The starting design is a 91-residue minibinder against a DUF6504 domain-containing protein from a Chloroflexota bacterium.

Target: MATVRGAPINEPILVTAKEHGYFPKAFVWRGQRHAVQAVEQCWTTARRHWRGRVEQHCFRVRTAEATFVLSQDLTRDAWRIDQVISRKR

Starting binder: MMSFSELLKLMSEEELKELIEKIEKEAKKMESDYERRNAENKQYFVEAKAENGKGNYYYLRIGFGASPAGIEMWEKIIKFIKEELEERKKQ

This is the structural model for those sequences.
Amino acid sequence: MATVRGAPINEPILVTAKEHGYFPKAFVWRGQRHAVQAVEQCWTTARRHWRGRVEQHCFRVRTAEATFVLSQDLTRDAWRIDQVISRKR
Amino acid sequence: MMSFSELLKLMSEEELKELIEKIEKEAKKMESDYERRNAENKQYFVEAKAENGKGNYYYLRIGFGASPAGIEMWEKIIKFIKEELEERKKQ
């Protein structure tokens, strides 16, 4: 049994609400709605891709169910869960 | 619910202005690095902290990559802080 670190997930989600059109407030993952209680961190990443740079806004968010790392692909306005850091019950 | 807006509401006007100055300083450094070289491995950080007078602390770490996305992020965050300051004038 491995150490419990947030496993990389990289799955799409639907962000259903944002604060100021920017900070996620609610999202649906695997059919379950999660309400964001706090944005603990936000940052950007950029990496090379054979067709250009891929840029993302990333958010570490706490919810009642877990802390998640979410990312928004700025080119397509598509959101994903990158990681589940801690899961409660 | 602890949102970014709720964090800002706990901060004093002086603290909000100081946060803007910190962000602008880091953004200037980022823009200079971006213009002079590809700063792909550099990260720029600013932290905001507030407490509600009941012993609870609220904390947000804001990171910027040297990229157009990073520039956009700090501009949006400054805009939100300025909006909070303007809202206080309408009391």
């Amino acid at each position: 049994m491995a150490t419990v670190r947030g496993a990389p997930i990289n799955e799409p989600i639907l962000v259903t609400a944002k604060e100021h059109g920017y900070f996620p407030k609610a999202f649906v993952w695997r059919g379950q709605r999660h309400a964001v209680q706090a944005v603990e961190q936000c940052w950007t990443t950029a990496r090379r891709h054979w067709r250009g740079r891929v840029e993302q806004h990333c958010f570490r968010v706490r919810t009642a169910e877990a802390t998640f790392v979410l990312s928004q692909d700025l080119t397509r306005d598509a959101w994903r869960i990158d990681q589940v850091i801690s899961r409660k019950r | 619910m602890m949102s970014f807006s709720e964090l800002l509401k706990l901060m004093s006007e002086e603290e909000l202005k100081e946060l803007i100055e910190k962000i602008e300083k880091e953004a200037k450094k980022m823009e200079s690095d971006y213009e002079r070289r590809n700063a792909e491995n550099k990260q720029y950080f600013v932290e905001a902290k507030a407490e509600n007078g009941k012993g609870n602390y609220y904390y947000l770490r804001i990171g910027f990559g040297a990229s157009p996305a990073g520039i956009e992020m700090w501009e949006k965050i400054i805009k939100f802080i300025k909006e909070e300051l303007e809202e206080r004038k309408k009391q």

The binder lays its second strand along target residues E40 to C42, joining the two proteins through backbone hydrogen bonds. Its N-terminal end meets target Q37 and E19, while its third helix rests on target H20, Y22, F23, E55 and H57.

All structures and binding changes here are predicted, not measured. Each variant is built on the baseline, the best design up to that point.

## L60→N and M73→Y

Binder L60 packs against target V39, E40 and Q41, and M73 against target Y22, C42 to T44 and H57. Together, the edits bring a large predicted regression, with no reliable pose. A polar asparagine may suit the V39 surface poorly, or tyrosine may crowd its site.

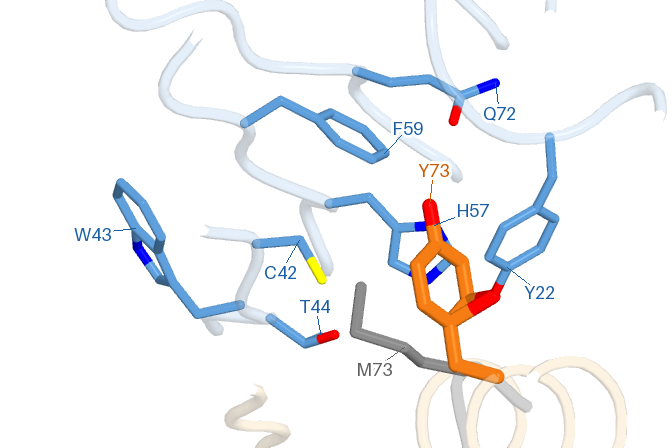
M73→Y near target Y22, W43 and H57, with the old side chain gray, the new one orange and target residues blue. These views use one predicted model apiece and draw its polar contacts as dashes; a bond that most other predictions lack is treated as absent in the text.

## E83→N

Binder E83, in the third helix, only grazes target H20. This variant is predicted to bind far more weakly and cannot be placed with confidence. So slight a contact does not explain the loss.

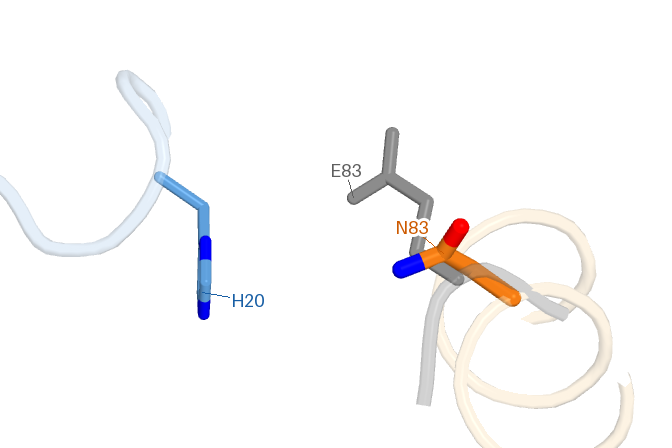
E83→N beside target H20.

## M73→F

Binder M73 lies against target Y22, C42 to T44 and H57. Phenylalanine here probably makes no difference to binding. The ring keeps only Y22 and H57, but binder F45 and F64 gain packing nearby, which may compensate.

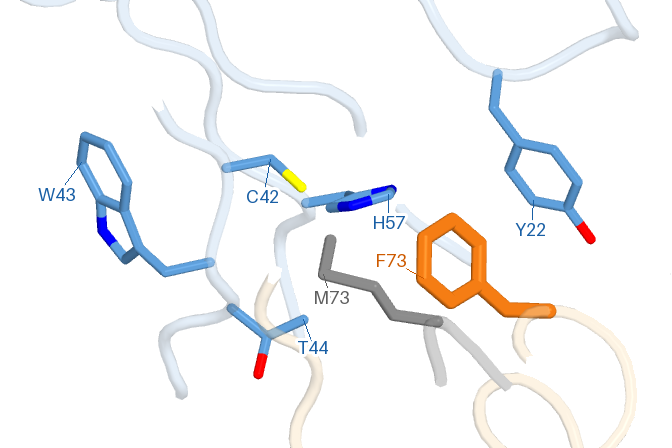
M73→F among target Y22, C42, W43, T44 and H57.

## M73→Q

The same methionine, covering target Y22 and its neighbors, becomes a polar residue of similar length. The computed verdict is neutral. Q73 packs against target Y22, W43 and T44, suggesting that this site accepts varied chemistry.

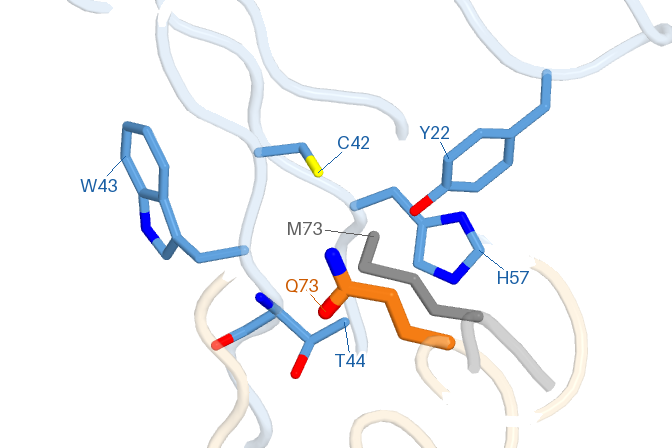
M73→Q among target Y22, C42, W43, T44 and H57.

## F80→W

Binder F80 sits in the third helix against target H20, Y22 and F23. Tryptophan gives a predicted improvement and joins the baseline. It touches the same three residues, and its broader ring probably covers this aromatic patch more fully.

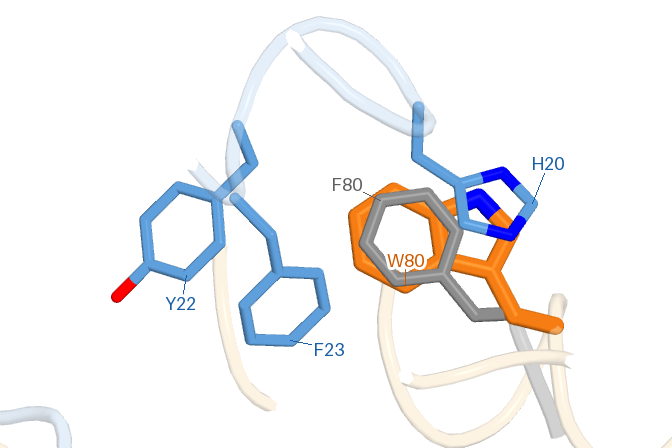
F80→W against target H20, Y22 and F23.

## F4→Q and Y59→R

Binder F4 packs against target F23 and makes a backbone hydrogen bond to target E19, while Y59 skims target V39 and E40. The variant is a weaker binder in the prediction. Q4 keeps both contacts and adds a hydrogen bond to the target's V39 backbone, and R59 remains peripheral. The new bond may not repay the loss of an aromatic ring, though either edit could be responsible.

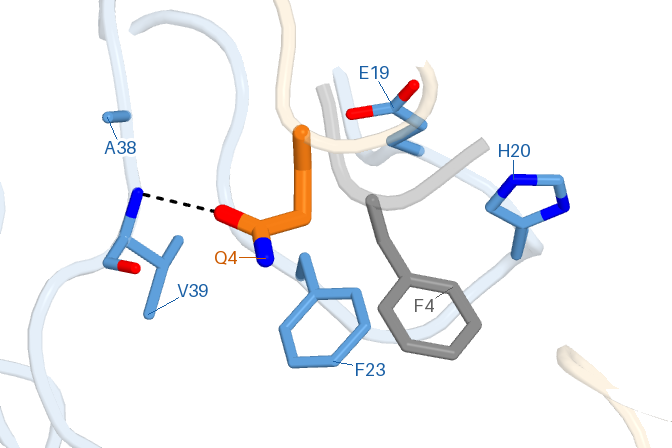
F4→Q near target E19, F23 and V39.

## F4→L and F45→M

Leucine replaces the binder ring that meets target F23, and methionine replaces F45, a first-strand residue just brushing target Q41. The pair probably impairs binding severely, and no dependable pose emerges. Removing two aromatic rings could weaken the interface, the binder's own fold, or both.

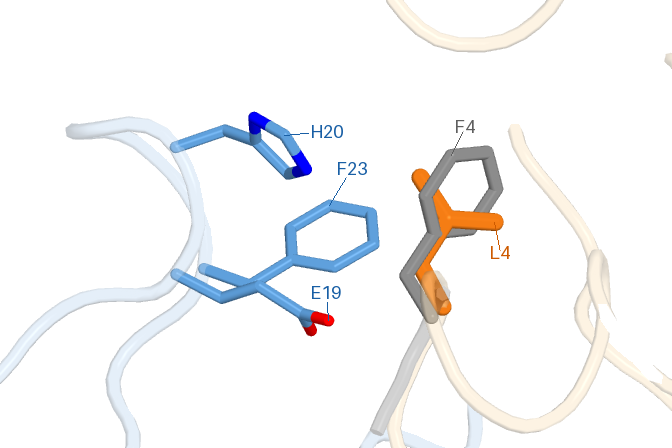
F4→L near target E19, H20 and F23.

## M1→Q and G65→A

Binder M1 packs against target V36 and Q37. G65, just past the second strand, hydrogen bonds through its backbone to target T44. The predicted verdict is favorable, and both edits carry forward.

A65 keeps that bond and adds packing against target T45, while binder G63 gains a backbone bond to target T44. Q1 makes little contact. The longer strand pairing is a plausible cause, but neither edit is tested alone.

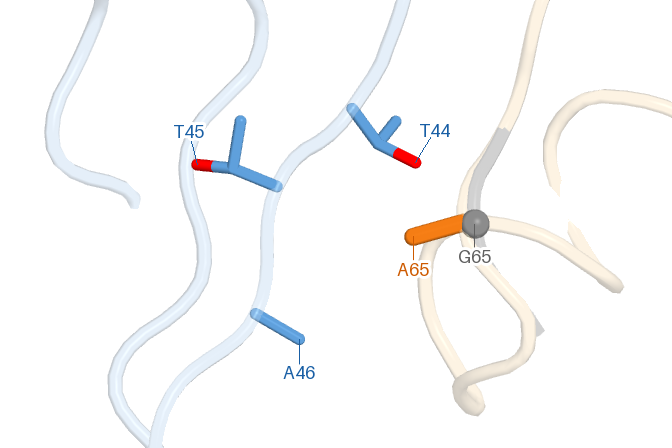
G65→A beside target T44, T45 and A46.

## M2→F and F4→Q

Binder M2 pairs its backbone with target Q37, and F4 now rests against both H20 and F23 of the target. The result is a steep predicted regression, without a trustworthy pose. Every variant so far that replaces F4 has fared worse, which hints that the ring matters, although each carries a second edit.

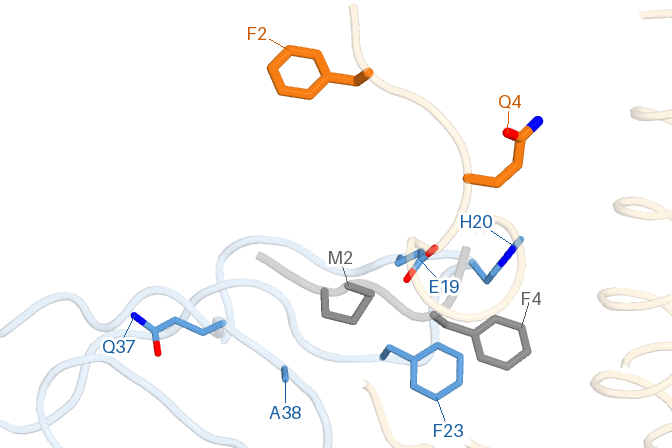
F4→Q and M2→F near target E19, F23 and Q37, with the variant laid onto the earlier design's pose.

## R61→P and M73→G

Binder R61 makes backbone bonds with target E40 and C42, and M73 now packs against target Y22 and H57. This variant is expected to bind much more weakly. Proline has no backbone NH to donate, and the E40 bond disappears. Glycine loses steady contact with the target and may also loosen the helix, so both edits are suspects.

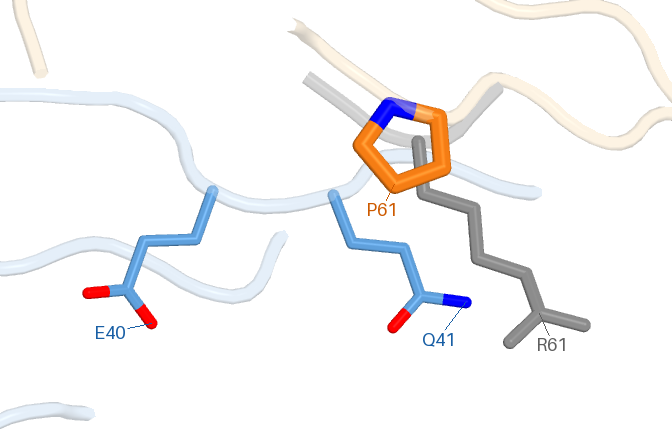
R61→P opposite target E40 and Q41.

## E13→D and G63→M

Binder E13, in the second helix, has no lasting target contact, while G63 pairs its backbone with target C42 and T44. These edits probably do great harm to binding, leaving the pose uncertain. Aspartate is less favorable in helices and methionine adds bulk to the strand, but no contacts are available to settle the cause.

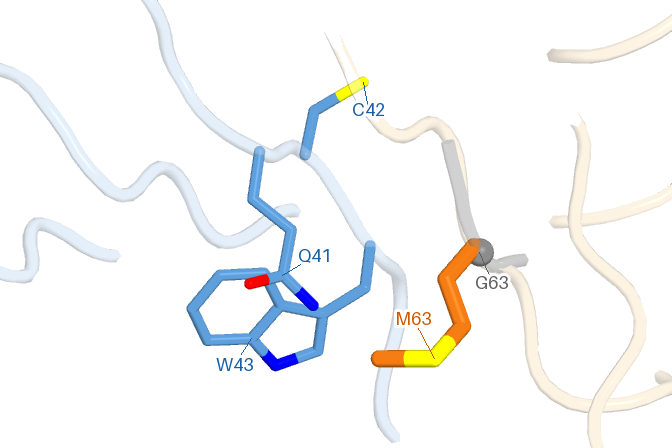
G63→M near target Q41, C42 and W43.

## S3→V and F64→Y

Binder S3 lightly touches target E19, and F64 packs against target C42, W43 and T44. The modelled verdict is neutral, so the baseline stands. V3 packs against target E19, F23 and K25, and Y64 hydrogen bonds to target Y22. These gains may be offset by binder E6 approaching the like-charged target E19, and by lost contacts with target T45 and E55.

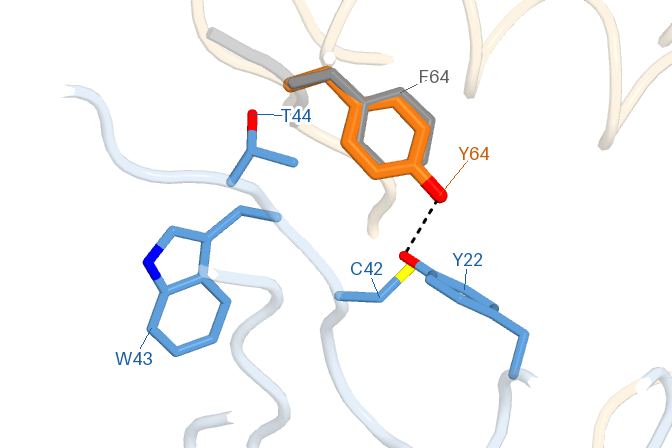
F64→Y among target Y22, C42, W43 and T44.

## G63→E and A65→L

Binder G63 and A65 both make backbone bonds to target T44, with G63 also bonding to target C42 and A65 touching target T45. Predicted binding falls far below the baseline. E63 adds a hydrogen bond to target Q41, and L65 adds packing against target T44. However, binder M2 loses target Q37 and W80 loses target Y22, so the larger side chains may shift the binder at a cost elsewhere.

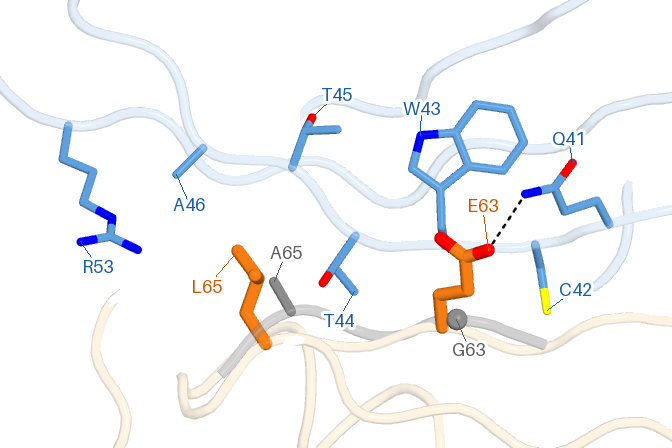
G63→E and A65→L along target Q41 to A46.

## Y59→K and I77→G

Binder Y59 skims target V39 and E40, and I77 grazes target F23. The variant comes out as a far weaker binder in the prediction. K59 stays marginal and G77 makes no steady contact. With so little changing at the interface, one possibility is that glycine destabilizes the helix carrying W80.

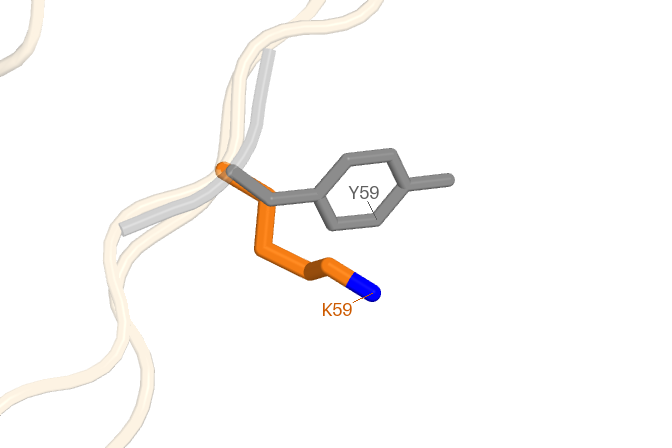
Y59→K, with no target residue close enough to be drawn.

## I62→M and G63→M

Binder I62 packs against target C42, and G63 pairs with the backbone of target C42 and T44. The two methionines probably improve binding, and both enter the baseline.

They keep the same contacts, while binder L60 gains target F23 and some contacts with target T45, E55 and H57 drop away. A subtle reseating of the strand may be the reason. G63→M fared badly alongside E13→D, so its effect appears to depend on the accompanying edit, or that earlier loss came from E13→D.

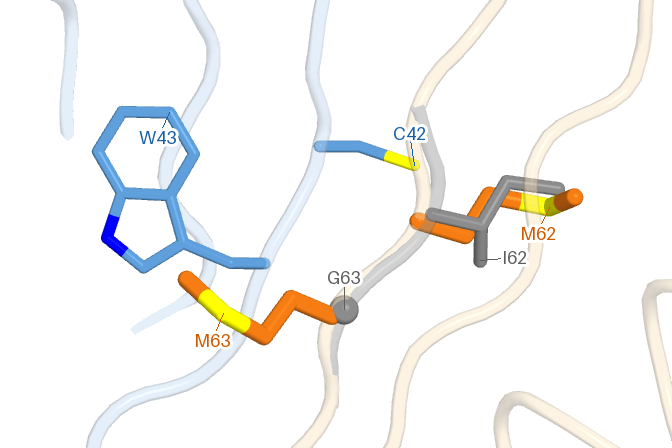
G63→M and I62→M beside target C42 and W43.

## L60→F and E83→D

Binder L60 now packs against target F23, V39 and Q41, and E83 grazes target H20. The computed verdict is strongly unfavorable. F60 trades Q41 for target C42, and D83 loses its slight contact. The ring may fit poorly, but E83→N alone was also predicted to be very costly, so shortening residue 83 could be enough.

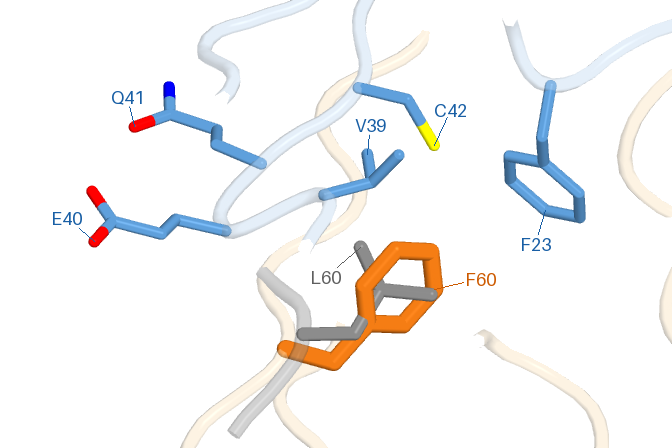
L60→F near target F23 and V39 to C42.

## R61→P

Binder R61, whose backbone bonds to target E40 and C42, is now changed by itself. The prediction is a large regression. P61 keeps the C42 bond and packs against target Q41, but again loses the E40 bond. This isolates proline as sufficient for the damage, most likely because it interrupts the strand pairing.

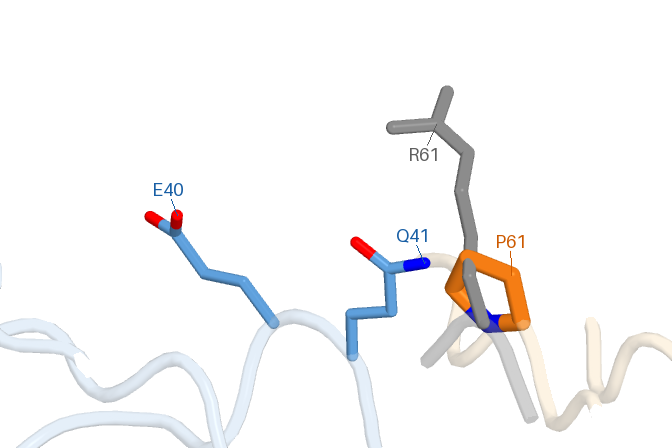
R61→P opposite target E40 and Q41.

## P68→A

Binder P68, at the start of the third helix, makes only glancing contact with target E55. The alanine variant is predicted to be a much weaker binder and has no convincing pose. The contact hardly explains this, though proline's rigidity may help set the beginning of the helix.

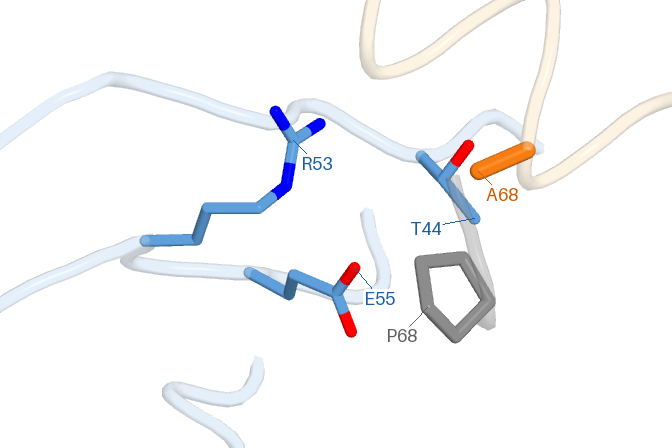
P68→A near target T44, R53 and E55, with the variant laid onto the earlier design's pose.

## The final design and what the target wants

The best design carries M1→Q, I62→M, G63→M, G65→A and F80→W. It is predicted to bind far better than the start, with a confidently modelled interface.

Final binder: QMSFSELLKLMSEEELKELIEKIEKEAKKMESDYERRNAENKQYFVEAKAENGKGNYYYLRMMFAASPAGIEMWEKIIKWIKEELEERKKQ

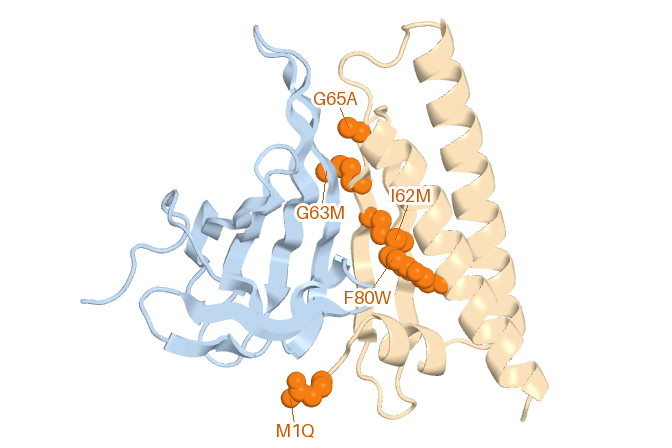
The final complex, with the target pale blue, the binder pale orange and side chains that differ from the start as orange spheres.

The predictions favor an unbroken binder strand, with positions 61, 63 and 65 making backbone bonds to target E40, C42 and T44. Position 61 appears to need its backbone NH, so avoid proline there. Methionines at 62 and 63 and alanine at 65 are favored in the combinations tried, while glutamate at 63 with leucine at 65 is not.

The target's H20, Y22 and F23 patch favors large aromatic partners. Tryptophan at binder position 80 is the clearest single gain. Paired edits also support keeping F4 and L60, which both pack against target F23. Nearby, binder M2 and S5 hold hydrogen bonds to target Q37 and E19. Position 73 is more forgiving, accepting methionine, phenylalanine or glutamine.

Finally, the predictions favor keeping binder P68 and E83 despite their slight contacts, and caution against glycine in the third helix. Added hydrogen bonds or packing do not reliably raise predicted binding when other parts of the interface give way.